# Nanobody substitutions against a BsuPI domain protein

The target was an intracellular proteinase inhibitor BsuPI domain-containing protein, possibly a single domain of it. The site lay across several strands and adjoining loops, offering acidic side chains, exposed backbone and small nonpolar patches. All structures were modeled, so every effect on binding is a prediction, not a measurement.

Target sequence: MALVGTLDLLTNPDRVSFAFTVENDGDEPVTLSFRDARTADFVVLDGEDERWRWSDEKVFAQMLRSTELVPGDAVTYDGEWSEPEPGTYTAVAILEAEELDCEARAAFSV

Starting nanobody: QVQLQESGGGLVQPGGSLRLSCAASGYPISLYNMNWVRQAPGEGREWVSGINYRKGKTYYADSVKGRFTIARDNVKNTLYLLMDSLKSDDTAVYYCARRDAAYGGNPTTVYWGQGTQVTVSS

Computed backbone of the complex, before any changes:
């Protein structure tokens, strides 16, 4: 089982856009199962301190969701940090699937 | 309009070989992940093999590794499954499938062909 995460960012003075891609680079199909609409989360760190979290600003519907990824498939999740404080940070994208983990990190400045 | 048409199935003895073809129309096969999926009588669909369009990497189910080869011809816009050392357990309808990358919250879109029957028996 090998989920591979990548995190792409686009920075502007008024926002940072995140694109988190989760790819099944393994050799068997997997199913990503979610308890609610929170499928991915994004965190901005200043050193080790959490400065911002995408899910803090969201309300998630209570519904079961799943996504099947056969080998070679990918899924992309988006997020946005509006009106960022200037600085140098680490972004962390986190897959919120049951029983399967995937994370990606990227350094950036605004 | 996306259309997928499989061919090349048939009756073959154990140990034999077949080459399945999937002619694609309506889109360039080189820009999408393509897969083979099979369904034996009374069973669900079983993923068999895939090719990732970006990397060209090929993937195989454990049950077919070393015996089956997926390939594509981007000029003919055709996907192939070369099947060697066939066993009775390989008997199934084989489908060509295009799987689009998923985008958060949306269901994965899968386009299916009509299928071609492969029967392995003595």
């Amino acid at each position: 089982m090998a989920l591979v995460g990548t995190l792409d960012l686009l920075t502007n003075p008024d926002r940072v856009s995140f694109a988190f891609t989760v790819e099944n680079d393994g050799d068997e199909p997997v199913t990503l199962s979610f308890r609610d609409a929170r499928t991915a989360d994004f965190v901005v760190l200043d050193g080790e301190d959490e400065r911002w979290r995408w899910s803090d600003e969201k309300v998630f519907a209570q519904m079961l969701r799943s996504t099947e990824l056969v080998p070679g498939d990918a899924v992309t999740y988006d997020g946005e940090w509006s009106e960022p404080e200037p600085g140098t940070y680490t972004a962390v994208a986190i897959l919120e699937a049951e029983e399967l983990d995937c994370e990606a990190r990227a350094a950036f400045s605004v | 309009q996306v259309q997928l048409q499989e061919s090349g199935g048939g009756l073959v003895q154990p140990g034999g070989s077949l080459r399945l073809s999937c002619a694609a129309s309506g889109y360039p096969i080189s820009l999408y992940n393509m897969n083979w999926v099979r369904q034996a009588p009374g069973e669900g669909r079983e993923w068999v093999s895939g090719i990732n369009y970006r990397k060209g990497k090929t993937y195989y189910a454990d049950s077919v590794k070393g015996r089956f080869t997926i390939a594509r011809d981007n000029v003919k816009n055709t996907l192939y499954l070369l099947m060697d050392s066939l066993k009775s357990d390989d008997t199934a309808v084989y489908y060509c499938a295009r799987r689009d990358a998923a985008y958060g919250g949306n269901p994965t879109t899968v386009y299916w062909g009509q299928g071609t029957q492969v029967t392995v028996s003595s």

Numbering runs sequentially along each chain, not by an antibody scheme. Substitutions were always in the nanobody, and each mutant was compared with the baseline, the best design up to that point.

## 1. Positions 59 and 103

The first mutant had arginine in place of Tyr59 and tryptophan in place of Tyr103. In CDR2, Tyr59 had hydrogen-bonded to target Asp25 and rested against Pro71 and Gly72. In CDR3, Tyr103 had contacted target Thr76 and hydrogen-bonded to Asp78.

It was a far poorer predicted binder, with no reliable placement on the target. Either substitution could have been responsible.

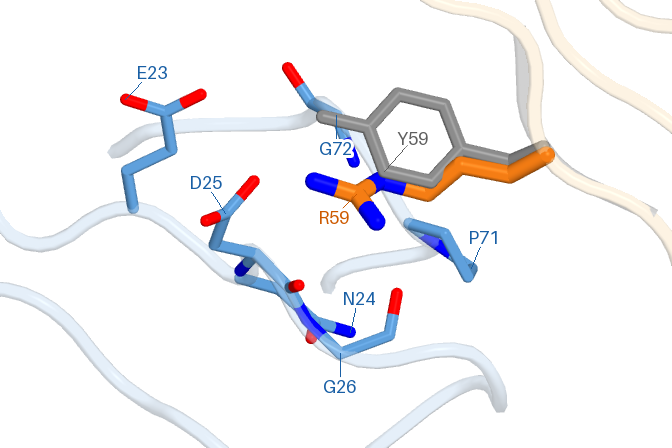
Arginine (orange) in place of Tyr59 (gray), overlaid on the baseline pose, with target Asp25, Pro71 and Gly72 (blue). Throughout, dashed lines are the polar contacts of just the one model drawn; the text goes by what most predictions agree on, which may be fewer bonds.

## 2. Position 104

Leucine went in place of Gly104, a CDR3 residue whose backbone had hydrogen-bonded to that of target Thr76. The result was a much poorer predicted binder that docked unconvincingly. Such close backbone pairing may have left little room for a side chain.

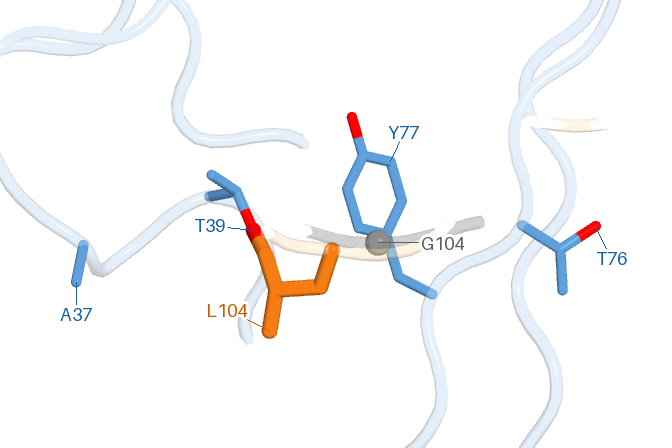
Leucine in place of Gly104, near target Ala37, Thr39, Thr76 and Tyr77.

## 3. Positions 99, 102 and 103

CDR3 received histidine in place of Arg99, leucine in place of Ala102 and tryptophan in place of Tyr103. Arg99 had formed salt bridges with target Glu68 and Asp73, Ala102 had paired with the target backbone at Ala74 and Thr76, and Tyr103 had met Thr76 and Asp78.

This mutant was a far poorer predicted binder, and its pose was uncertain. Histidine, shorter and mostly neutral, probably could not bridge both acids, although its effect was not isolated.

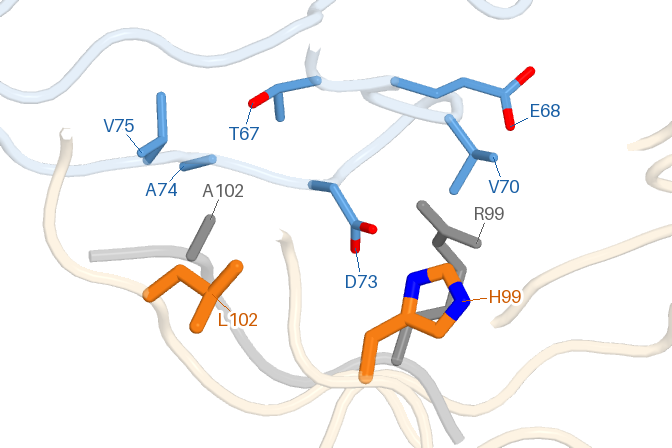
Leucine in place of Ala102 and histidine in place of Arg99, with target Glu68, Asp73 and Val75.

## 4. Position 104

Valine was tried in place of Gly104, the backbone partner of target Thr76. Like leucine, it gave a much poorer predicted binder without a dependable pose. The loop seemed to need glycine's small size or conformational freedom.

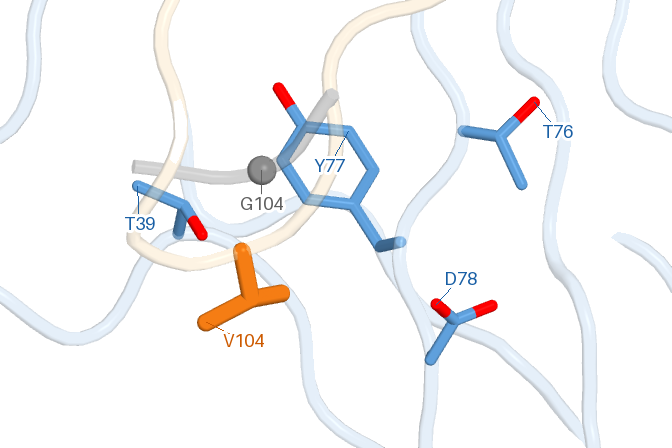
Valine in place of Gly104, near target Thr39, Thr76 and Tyr77.

## 5. Position 54

Proline went in place of Arg54, a CDR2 residue with no lasting target contact. The mutant was a better predicted binder and became the baseline.

Proline made no steady contact either, but nanobody Asn33 gained a hydrogen bond to target Asp73, and nanobody Asn52 exchanged its hydrogen bond to target Gly72 for packing. Proline may have acted indirectly by stiffening the loop.

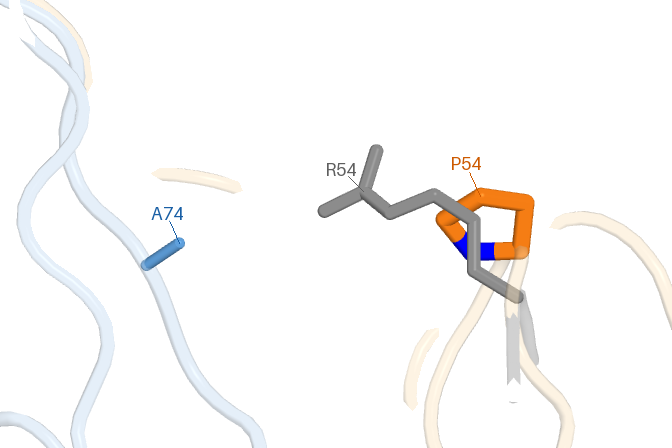
Proline in place of Arg54, with target Ala74.

## 6. Positions 35, 59 and 105

This mutant combined leucine in place of Asn35, tryptophan in place of Tyr59 and aspartate in place of Gly105. Asn35 had grazed target Val70, Tyr59 had lain against Asp25, Pro71 and Gly72, and the Gly105 backbone had hydrogen-bonded to target Arg65.

A far poorer predicted binder resulted, with no trustworthy pose. Tryptophan may have been too bulky for tyrosine's niche, but the three effects could not be separated.

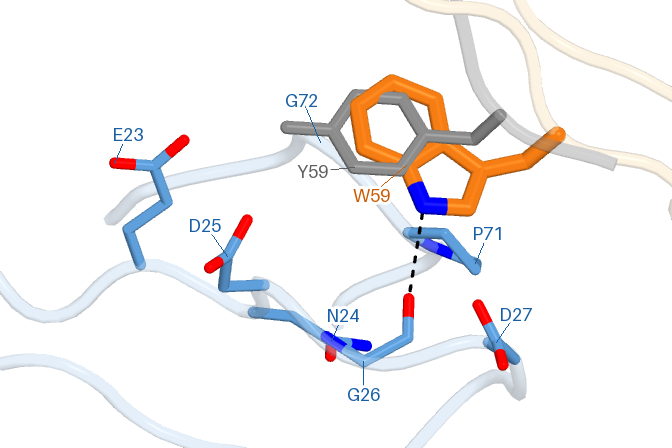
Tryptophan in place of Tyr59, near target Asp25, Pro71 and Gly72.

## 7. Position 102

Tryptophan went in place of Ala102, which had touched target Val75 and paired with the backbone of Ala74 and Thr76. This was a poorer predicted binder.

Tryptophan reached target Thr67 and Val75, but the Ala74 bond disappeared, as did one from nanobody Thr108 to the target Glu68 backbone. Accommodating the ring may have shifted the loop.

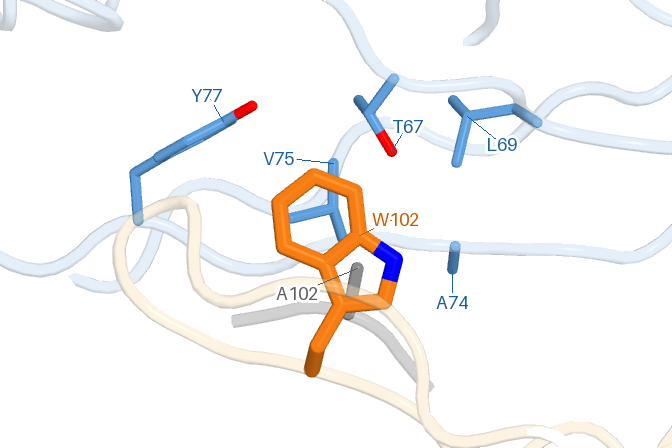
Tryptophan in place of Ala102, with target Thr67, Ala74 and Val75.

## 8. Positions 101, 102 and 103

The substitutions were asparagine in place of Ala101, tryptophan in place of Ala102 and arginine in place of Tyr103. Ala101 had brushed target Ala74, Ala102 had run along Ala74 to Thr76, and Tyr103 had leaned on Thr76. Together they made a better predicted binder, and all were carried forward.

Asn101 hydrogen-bonded to the target Ala74 backbone, and Arg103 formed a salt bridge with target Asp78. Trp102 covered target Thr67, Leu69 and Val75 with its backbone pairing intact. Nanobody Asn33 and Thr108 lost their bonds to target Gly72 and Glu68. Since tryptophan alone had been unfavorable, its new neighbors probably accommodated it or outweighed its cost.

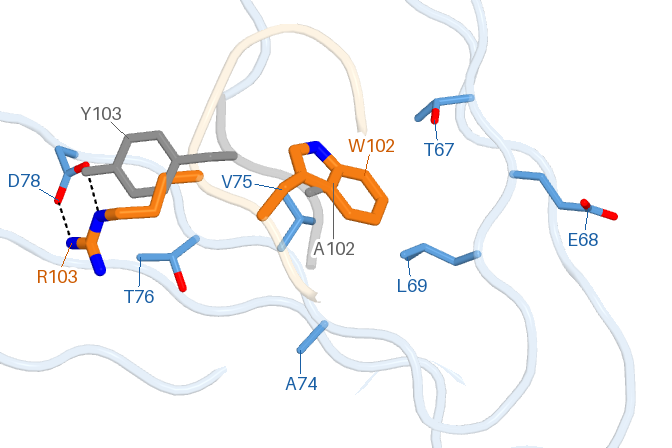
Tryptophan in place of Ala102 and arginine in place of Tyr103, with target Leu69, Val75 and Asp78.

## 9. Position 55

Arginine went in place of Lys55, the CDR2 salt-bridge partner of target Glu23. Predicted binding was about the same, and lysine stayed. Arginine preserved the bridge, suggesting that either positive side chain served.

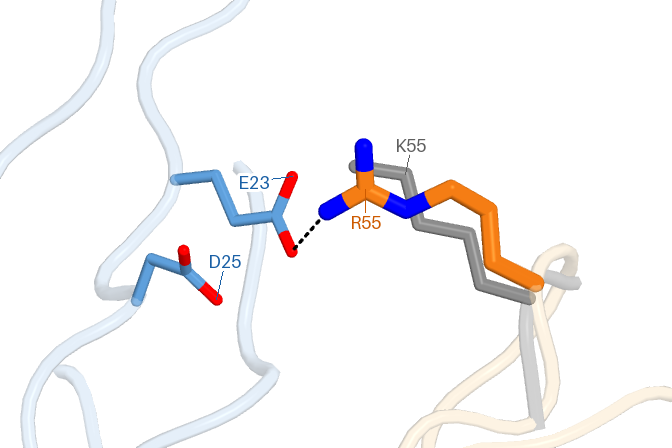
Arginine in place of Lys55, near target Glu23 and Asp25.

## 10. Positions 33, 59 and 103

This mutant carried methionine in place of Asn33, asparagine in place of Tyr59 and tyrosine in place of Arg103. The old residues had engaged target Asp73, Asp25 and Asp78, respectively.

It proved a much poorer predicted binder and could not be placed reliably. Tyrosine had worked at 103 earlier, casting some suspicion on the lost Asn33 amide or Tyr59 ring.

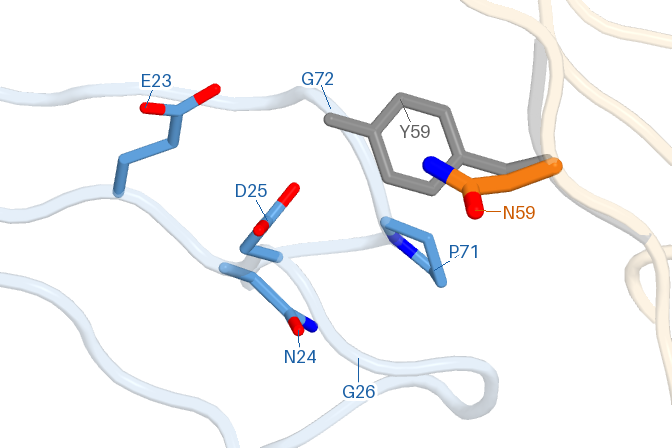
Asparagine in place of Tyr59, overlaid on the baseline pose, with target Asp25, Pro71 and Gly72.

## 11. Positions 52 and 99

Glutamine went in place of Asn52, which had hydrogen-bonded to target Glu23, and methionine in place of Arg99, which had bridged target Glu68 and Asp73. The pair gave a far poorer predicted binder with no credible pose. Uncharged methionine could not form salt bridges, a plausible cause, though the longer amide may also have contributed.

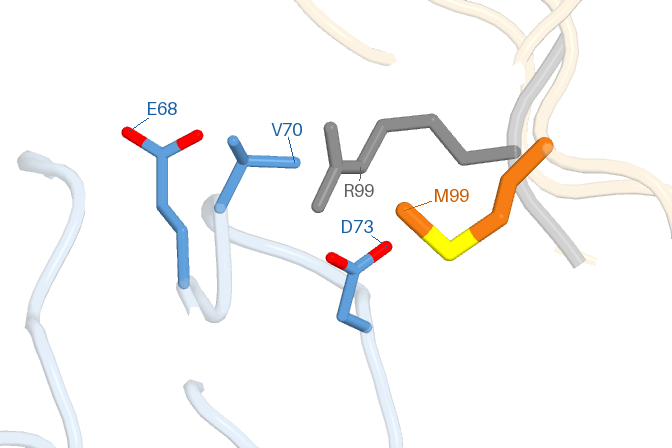
Methionine in place of Arg99, overlaid on the baseline pose, with target Glu68, Val70 and Asp73.

## 12. Positions 55, 99 and 103

Here asparagine stood in place of Lys55, lysine in place of Arg99 and tyrosine in place of Arg103. Between them, the old residues had formed salt bridges with target Glu23, Glu68, Asp73 and Asp78.

The mutant was a much poorer predicted binder, its orientation unresolved. Reduced positive charge probably suited this acidic site badly. Whether lysine alone could serve at 99 remained open.

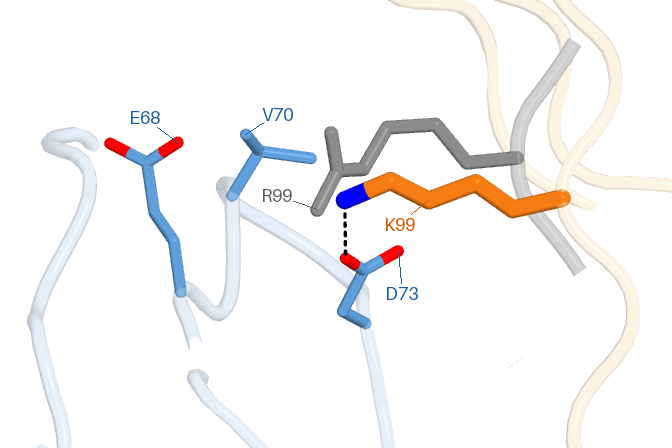
Lysine in place of Arg99, near target Glu68, Val70 and Asp73.

## 13. Positions 101, 102 and 107

CDR3 took isoleucine in place of Asn101, methionine in place of Trp102 and asparagine in place of Pro107. Asn101 had bonded to target Ala74, Trp102 had covered Thr67, Leu69 and Val75, and Pro107 had skimmed Thr67. Predicted binding hardly changed, so the baseline stood.

Ile101 packed against target Asp73 and Val75, Met102 only grazed Val75 without backbone pairing, and Asn107 found no steady partner. New hydrogen bonds from nanobody Asn33 and Gly105 to target Gly72 and Thr67 may have helped offset the losses.

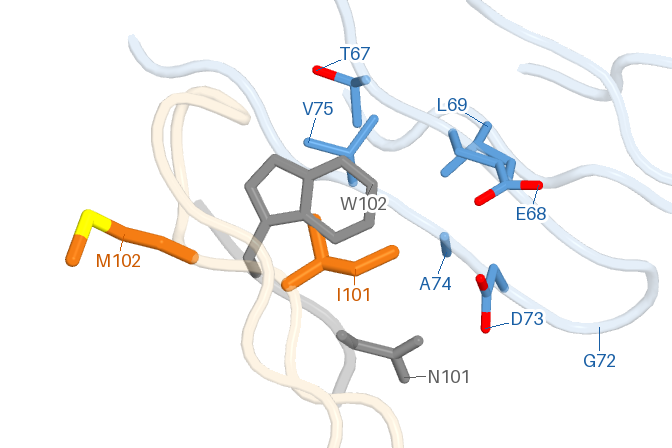
Isoleucine in place of Asn101 and methionine in place of Trp102, with target Asp73, Ala74 and Val75.

## 14. Positions 101 and 102

Proline went in place of Asn101 and glycine in place of Trp102, both of which had held the target strand around Ala74. A poorer predicted binder emerged.

Pro101 scarcely reached target Ala74, Gly102 kept only the backbone bond to Thr76, and nanobody Asn33 lost its bond to target Asp73. This time, apparently, nothing compensated for the missing contacts.

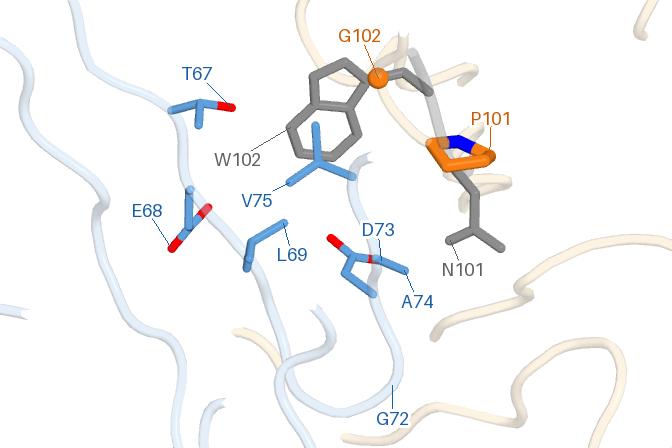
Glycine in place of Trp102 and proline in place of Asn101, with target Leu69, Ala74 and Val75.

## 15. Positions 33 and 102

This mutant had glutamine in place of Asn33, which had hydrogen-bonded to target Asp73, and valine in place of Trp102, which had covered target Thr67, Leu69 and Val75. It was a far poorer predicted binder.

Gln33 bonded to the target backbone at Pro71 and Asp73, but Val102 made no stable contact, and nanobody Lys55 lost its bridge to target Glu23. Either substitution may have displaced the loops.

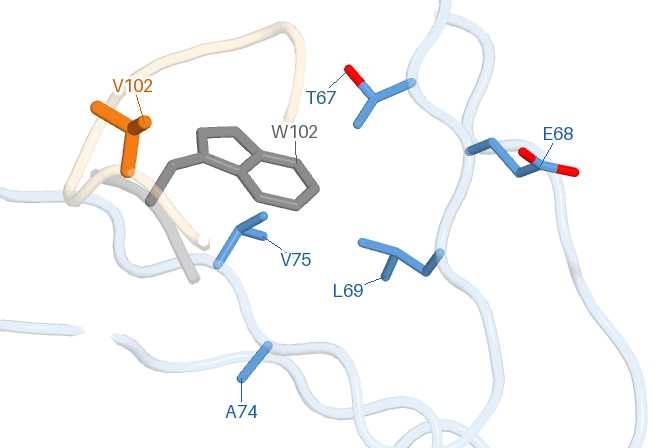
Valine in place of Trp102, with target Thr67, Leu69 and Val75.

## 16. Positions 105 and 108

Aspartate went in place of Gly105 and proline in place of Thr108. In this baseline, Gly105 had only brushed target Arg65, and Thr108 had lacked a steady contact. The mutant was a better predicted binder, and both substitutions were kept.

Asp105 formed a salt bridge with target Arg65 and a hydrogen bond to Thr39, while nanobody Asn33 regained its bond to target Gly72. Charge pairing was a likely reason, although Pro108, without a steady contact, may have stiffened CDR3. In hindsight, mutant 6 had probably suffered from its other substitutions.

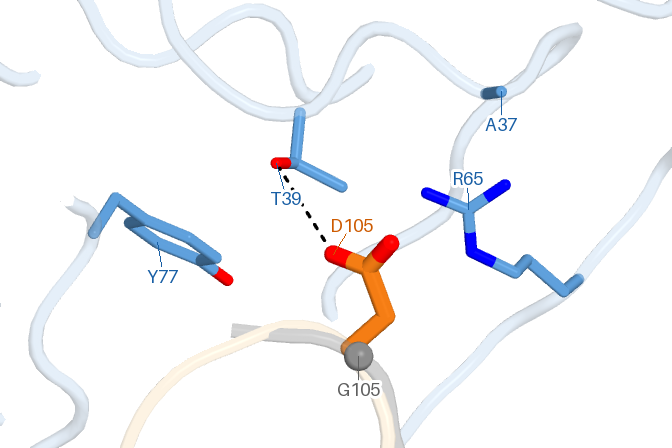
Aspartate in place of Gly105, near target Thr39 and Arg65.

## 17. Position 55

Arginine again went in place of Lys55, which had still paired with target Glu23. It made neither a better nor a poorer predicted binder and was not kept. Arginine bridged both Glu23 and Asp25 of the target, so the contacts alone did not explain the tie.

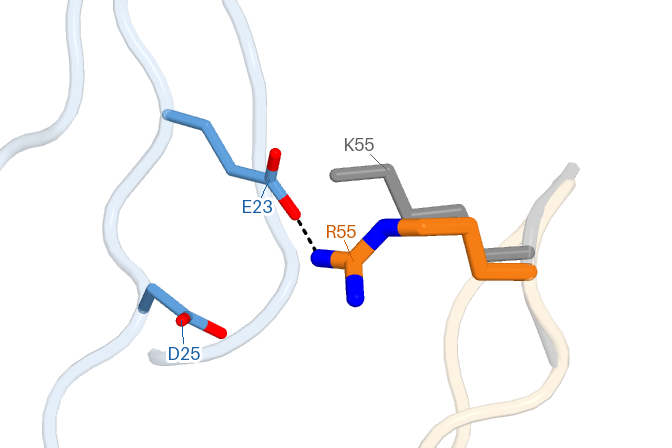
Arginine in place of Lys55, with target Glu23 and Asp25.

## The final design and what the target favors

Mutant 16 was the best overall, a far better predicted binder than the starting nanobody, with a confidently modeled interface. It carried Pro54, Asn101, Trp102, Arg103, Asp105 and Pro108.

Final nanobody: QVQLQESGGGLVQPGGSLRLSCAASGYPISLYNMNWVRQAPGEGREWVSGINYPKGKTYYADSVKGRFTIARDNVKNTLYLLMDSLKSDDTAVYYCARRDNWRGDNPPTVYWGQGTQVTVSS

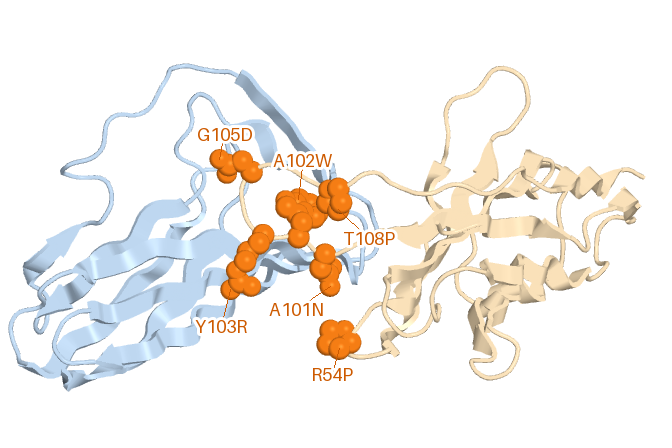
The final complex, with the target pale blue, the nanobody pale orange and substituted side chains as orange spheres.

The predictions favored a CDR3 lying along the target strand from Ala74 to Thr76, with glycine at nanobody position 104. Asn101 and Trp102 added hydrogen bonding and nonpolar cover when introduced with Arg103, although a mutant with isoleucine and methionine there did about as well.

They also favored complementary charges: nanobody Arg99 facing target Glu68 and Asp73, Arg103 facing Asp78, lysine or arginine at 55 facing Glu23, and Asp105 facing Arg65. Nanobody Tyr59, Asn33 and Asn52 supplied a ring and short amides around target Gly72, and proline suited the noncontacting position 54. Nanobody Trp47 packed against target Pro29, Val70 and Pro71, while Lys57 and Lys65 paired with target Asp25 and Asp27, but these were never varied.

The predictions argued against leucine or valine at 104 and against introducing Trp102 alone. Mutants with glycine or valine at 102, or any replacement of Asn33, Tyr59 or Arg99, were also poorer predicted binders, though those substitutions always came with others.